# Side-chain preferences of a minibinder for the PAP fimbrial minor pilin

The target, the PAP fimbrial minor pilin protein of Enterobacterales, has the sequence: MVHFRGKVMPPCILTLFLFTSSAQAVQQTQGWGRVNMQGAIIDTACAIAAGSREQVIDMETVPVADIIRDGHGMIKPFSIELINCVLTRSNNKLPNWKHFQVTFDGETDGTSFGVQGEAKGVALQIADGQGNIATPGKPLPLGDISLGSMQLNYAMRLVSNSQSLRAGVYSSAVRFKLDYY

The starting minibinder has the sequence: EDEEEREERFRRMEERFRERFREFAREHGRDEFDEEAFLARFADLLEAADDGEDEDRRYLALIVFVGFYIDEDQ

Binder residues 60–70 form a strand that hydrogen-bonds to the target's backbone on both sides, along target residues 53–64 and 168–176. Two binder helices lie beside it. All structures and effects on binding come from computational prediction, not measurement. Each mutant is made from, and compared with, the incumbent, the best design so far.

## The ends of the strand

The first mutant combines Y59P, L60S and F68Y. Binder Y59 lies against target D105 and R175–K177, L60 against target I48, and F68 against target G168 and V169. The mutant is predicted to be a better binder and becomes the incumbent. In a shifted pose, P59 meets target T44 and I48 and bonds to the backbone of L178, while S60 hydrogen-bonds to target R175. Y68 keeps its backbone pairing. The strand's start may be better seated, although no mutation is isolated.

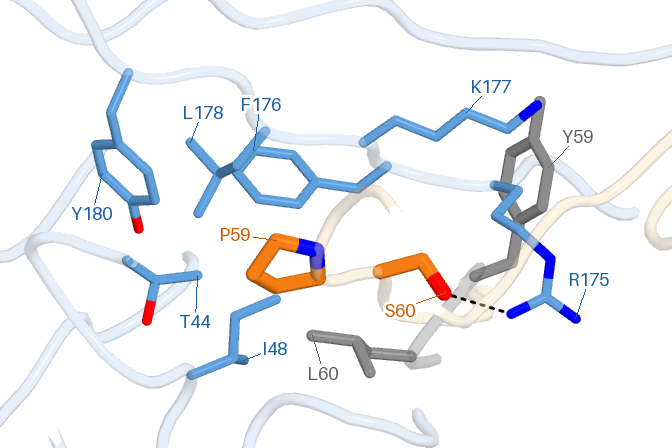
Y59P and L60S near target T44, I48, R175 and L178, with the old binder laid onto the new pose (old side chains gray, new orange, target blue). In every panel, a dashed line is a polar contact in that particular model; some don't hold up in repeat predictions, and the text doesn't count them.

Y69L replaces a binder tyrosine surrounded by target residues including V64, I67, A119, V122 and R166. The predicted consequence for complex formation is a large gain, and the mutation is kept. Leucine touches fewer residues, target V62, V64, A119, V122 and A167, and retains the backbone bond to G168. This aliphatic pocket probably accommodates it more easily than a long ring with a hydroxyl.

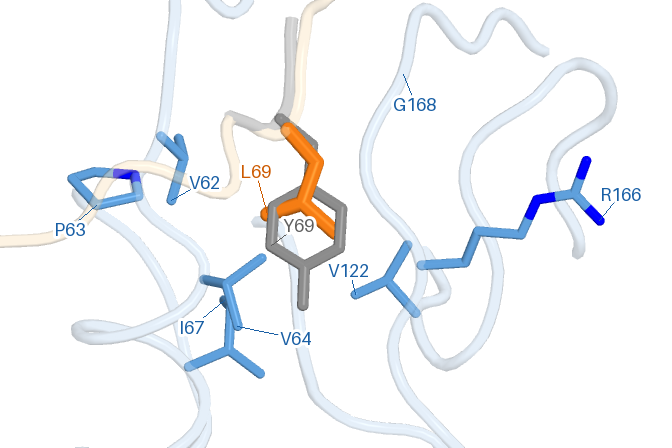
Y69L among target V62, V64, I67 and V122.

Next come A49F, Y68F and I70V. Binder A49, in the second helix, contacts target A173 and R175; Y68 and I70 both touch target T61, and I70 also P63. Together the changes seem, in the model, to hurt. F49 finds only glancing contacts, F68 loses target T61 and G168, and V70 loses P63. Any of these losses could be responsible.

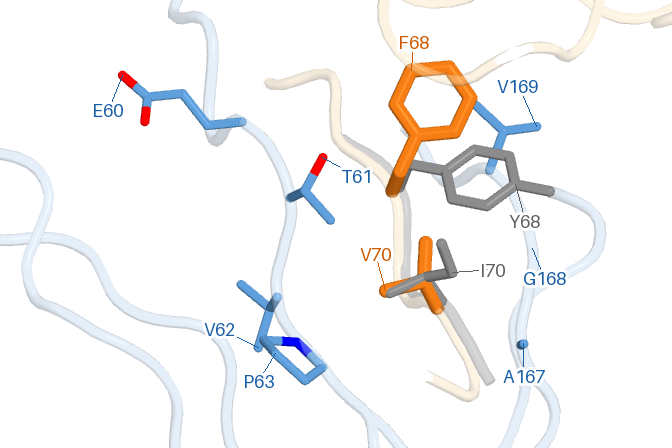
Y68F and I70V beside target T61, P63 and V169.

## The middle of the strand and its flanks

R16Q alters a first-helix arginine that rests on target V56 and hydrogen-bonds to its backbone. By prediction, this is probably a neutral change, and the incumbent stays. Glutamine keeps the packing without the hydrogen bond, which suggests that the bond contributes little.

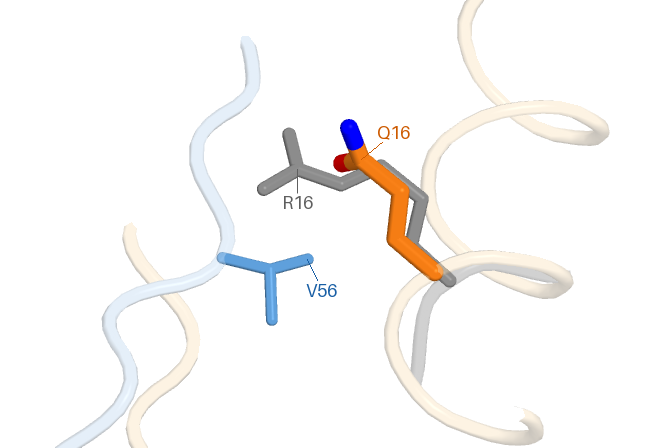
R16Q beside target V56.

I63M changes a strand residue that contacts target Q55, I57, F78 and V174. The computed result is essentially no difference, so isoleucine remains. Methionine reaches further, to target F104 and F176, but leaves Q55. The pocket apparently accepts either hydrophobic shape.

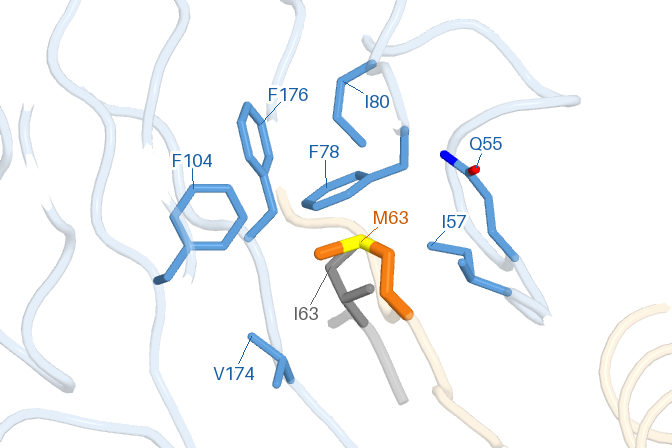
I63M among target I57, F78, F104, V174 and F176.

R58V removes a binder loop arginine that lies along target K177 and forms a salt bridge with D179. The change is predicted to hurt. Valine only grazes the target, and binder S60 loses its bond to target R175. The salt bridge plausibly outweighs any repulsion from K177.

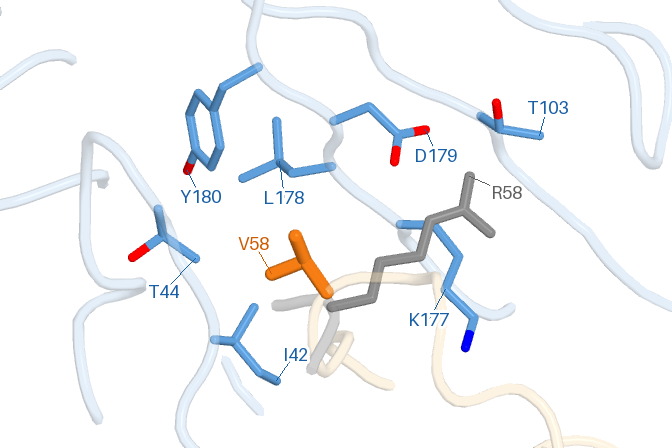
R58V near target K177, L178 and D179.

L45D and A48L both fall in the second helix, where L45 covers target S171–A173 and A48 brushes target Q116. The model makes this a much worse binder. D45 retains only target A173, and L48 makes almost no contact. Placing a carboxylate on a covered surface is a likely cost, though it is not separated from A48L.

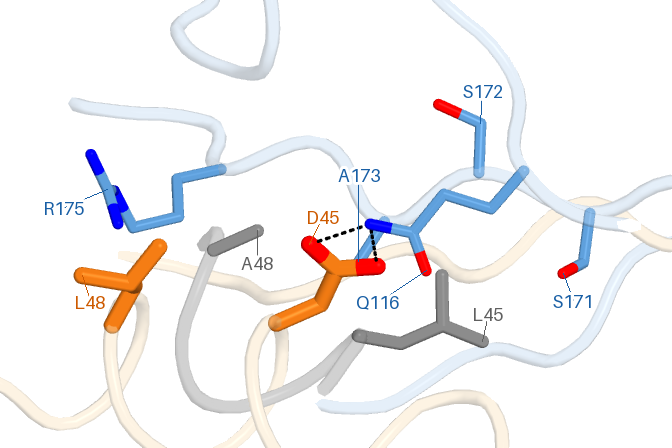
L45D and A48L near target Q116, S171–A173 and R175.

E1S, D2T and V66I follow. Binder E1 forms a salt bridge with target R53, D2 has no stable contact, and V66 pairs with the backbone of target I57 and M59. Complex formation shows a predicted gain, and all three are carried forward. S1 and T2 make no lasting contact, while I66 adds one with target V169. The extra packing may help, as may the reduced negative charge.

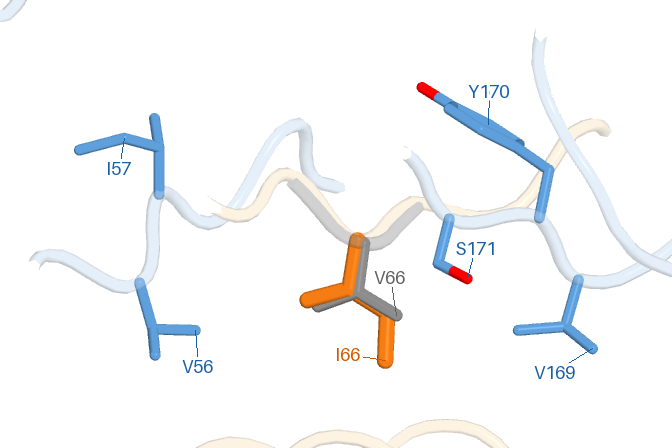
V66I near target I57, V169 and S171.

L62F enlarges a strand residue whose backbone bonds to target R53 and Q55. The change is predicted to hurt severely. The backbone bonds survive and the ring touches target R175, but binder R9 and F10 lose target E54, and M13 loses V56. The ring may displace the first helix.

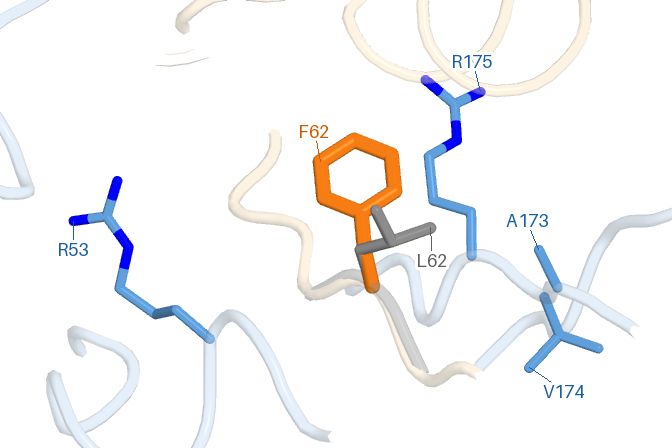
L62F near target R53, A173 and R175.

The next mutant carries F38L, R58K and G67R. Binder F38 has no persistent target contact, R58 pairs with target D179, and G67 bonds to the backbone of target Y170. It is probably a far worse binder, for which the model finds no reliable pose. Contacts therefore cannot explain the result, although an arginine may not fit where the strand has glycine.

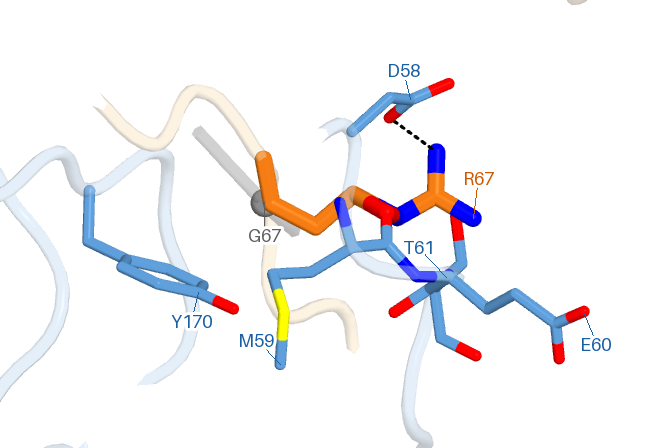
G67R near target D58–T61 and Y170.

E3P, at a helix position without stable target contact, is combined with L62F, again at the residue paired with target R53 and Q55. The computed consequence is a large loss. P3 gains no contact, and binder F10 and M13 again lose target E54 and V56. The repeated pattern points to the phenylalanine.

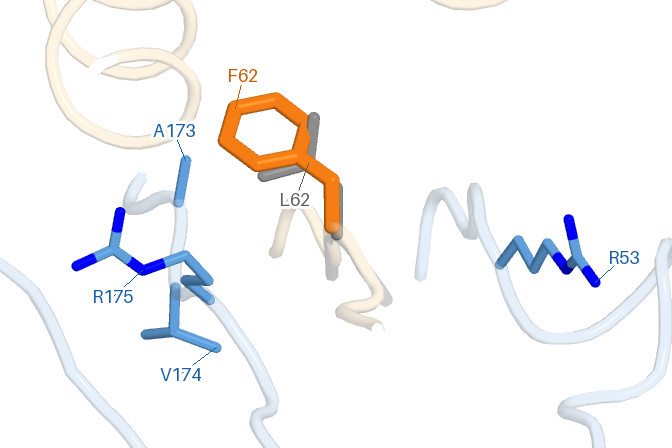
L62F beside target R53 and A173–R175.

## The helices, loops and strand pockets

F17Q and D71E alter a first-helix residue resting on target S171 and a loop residue skimming target V64 and A167. In the prediction, the pair hurts badly. No dependable pose emerges, so the cause is uncertain; F17 may help hold the binder's own fold together.

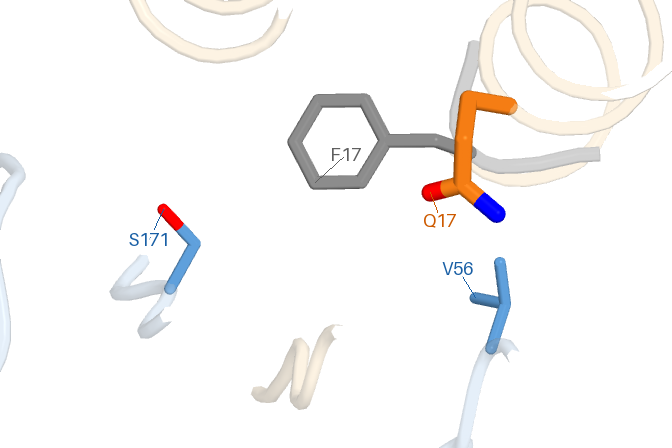
F17Q near target V56 and S171.

R9Q, D51S and L69I are tested together. Binder R9 forms a salt bridge with target E54, D51 lightly touches target R175, and L69 fills the pocket at target V64 and V122. This is predicted to be a worse binder. Q9 loses the salt bridge and S51 has no steady contact, whereas I69 touches more residues, including target I67 and L158. Either the lost charges or the altered branching could account for the decline.

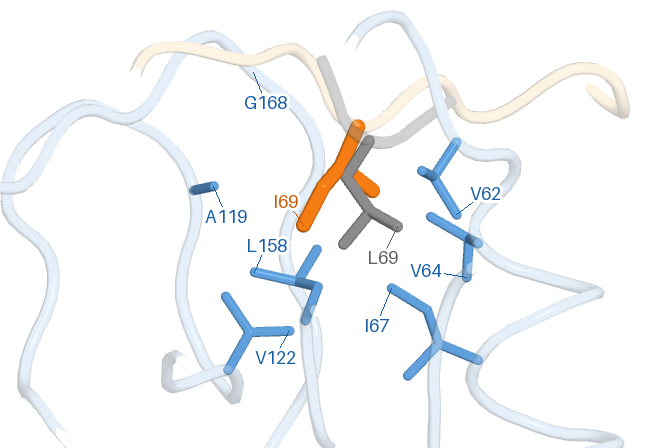
L69I among target V64, I67, V122 and L158.

R20V and F38I change a first-helix arginine salt-bridged to target D58 and a second-helix residue with no steady target contact. The model reports a gain, and this mutant becomes the incumbent. V20 still touches target D58, I38 stays off the target, and binder V64 gains target A173. These contacts do not clearly explain the result; the binder's internal packing may have improved.

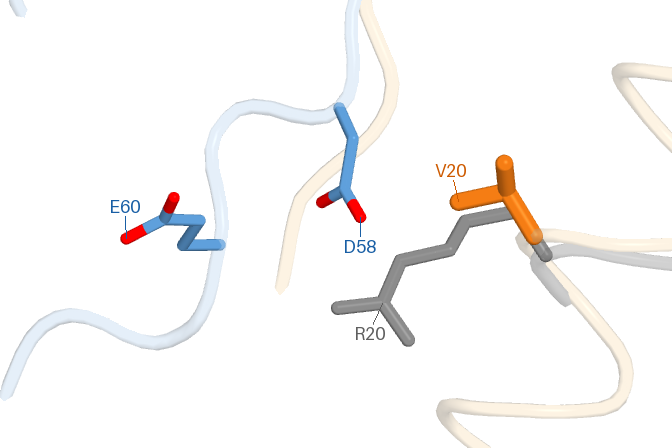
R20V near target D58 and E60.

M13I and F65Q come next. Binder M13 lies across target E54–V56, and F65 is enclosed by target I57, M59, F78, L124, M156 and V174. The changes are predicted to hurt greatly. I13 keeps only E54. Q65 adds a hydrogen bond to target S172 but loses I57, F78 and V174. A polar amide underfilling this hydrophobic pocket is the likelier cause, though it is not isolated.

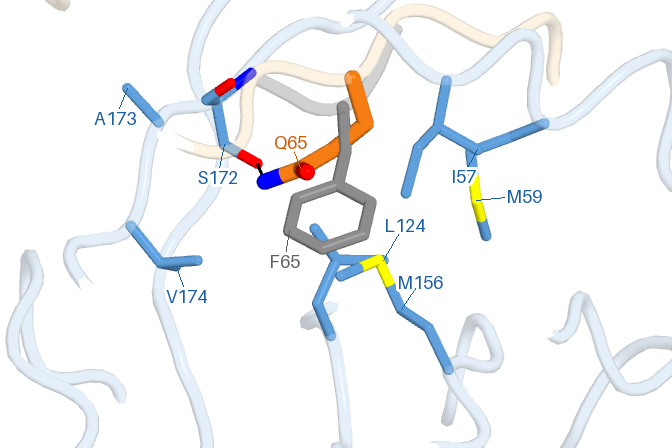
F65Q among target I57, M59, L124, M156 and S172.

R16Q returns with D54A; binder R16 rests on target V56, and D54, in a loop, has no stable target contact. The result is probably a worse binder, according to the model. Q16 still touches V56, and A54 gains nothing. The earlier neutrality of R16Q casts suspicion on D54A, but the background differs and the contacts give no clear reason.

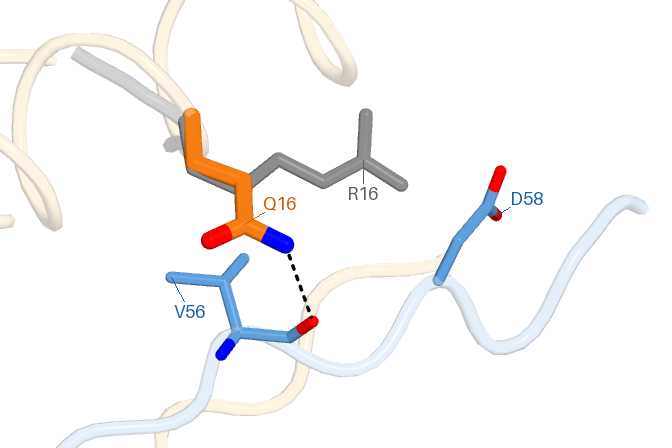
R16Q near target V56 and D58.

I70T changes the last strand residue, which packs against target T61 and P63. Its predicted effect on complex formation is a large loss. Threonine keeps those neighbours and the backbone bonds, but binder F21 loses target V169 and binder R30 loses its salt bridge to target E118. A smaller, polar side chain may secure the strand's end less well.

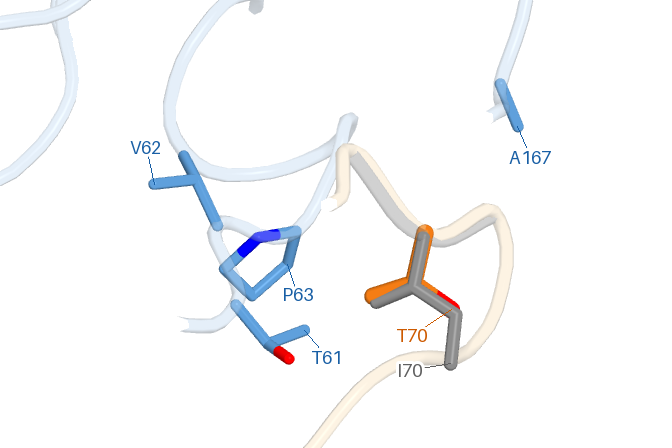
I70T beside target T61, V62 and P63.

D51N neutralises a binder loop aspartate that now forms a salt bridge with target K177, close to the like-charged target D105. The change seems to hurt the modelled binding badly. Asparagine makes no lasting contact, and the distant contacts of binder F21 and R30 again vanish. Since the two side chains are similar in size, the charge probably matters.

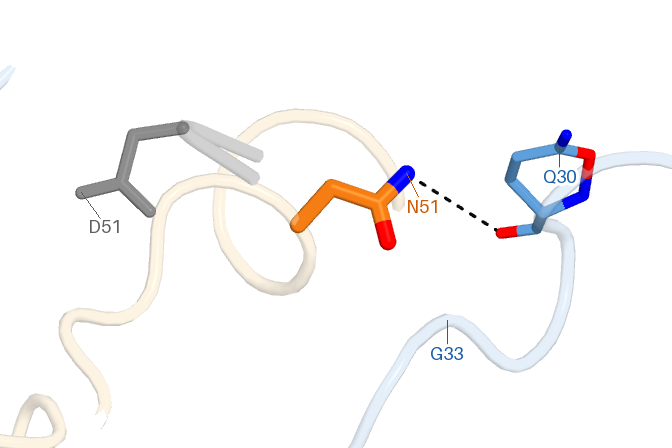
D51N with target Q30 and G33, the old binder laid onto the new pose.

## What the target wants from a binder

The best design carries E1S, D2T, R20V, F38I, Y59P, L60S, V66I, F68Y and Y69L, and is predicted, with a confidently modelled interface, to bind far better than the start: STEEEREERFRRMEERFREVFREFAREHGRDEFDEEAILARFADLLEAADDGEDEDRRPSALIVFIGYLIDEDQ

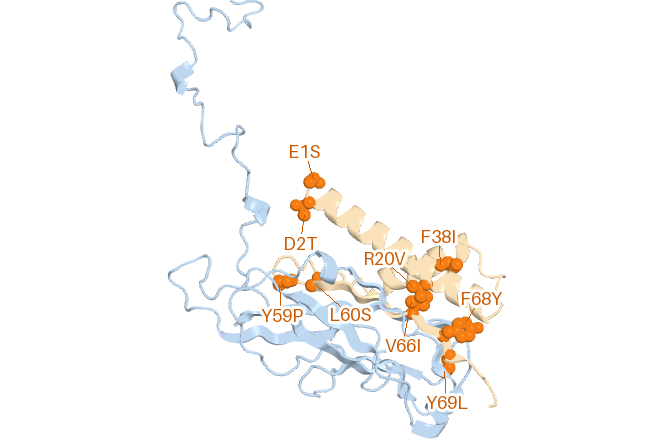
The final complex, with the target pale blue, the binder pale orange and side chains that differ from the start as orange spheres.

The predictions favor a strand paired with the target's backbone on both sides and anchored by well-fitted hydrophobic side chains. On the binder, the clearest preferences are leucine over tyrosine at 69, leucine over phenylalanine at 62 and isoleucine over threonine at 70, while 63 accepts isoleucine or methionine. Combined mutants suggest, less firmly, keeping the aromatic F65, the small G67 and the hydrophobic M13, F17 and L45.

Around the strand, the predictions favor binder D51 opposite target K177 and binder R58 opposite target D179, although the salt bridges of binder E1 and R20 appear dispensable. They disfavor polar groups at the hydrophobic anchors, extra bulk at 62 and removal of the charges at 51 and 58.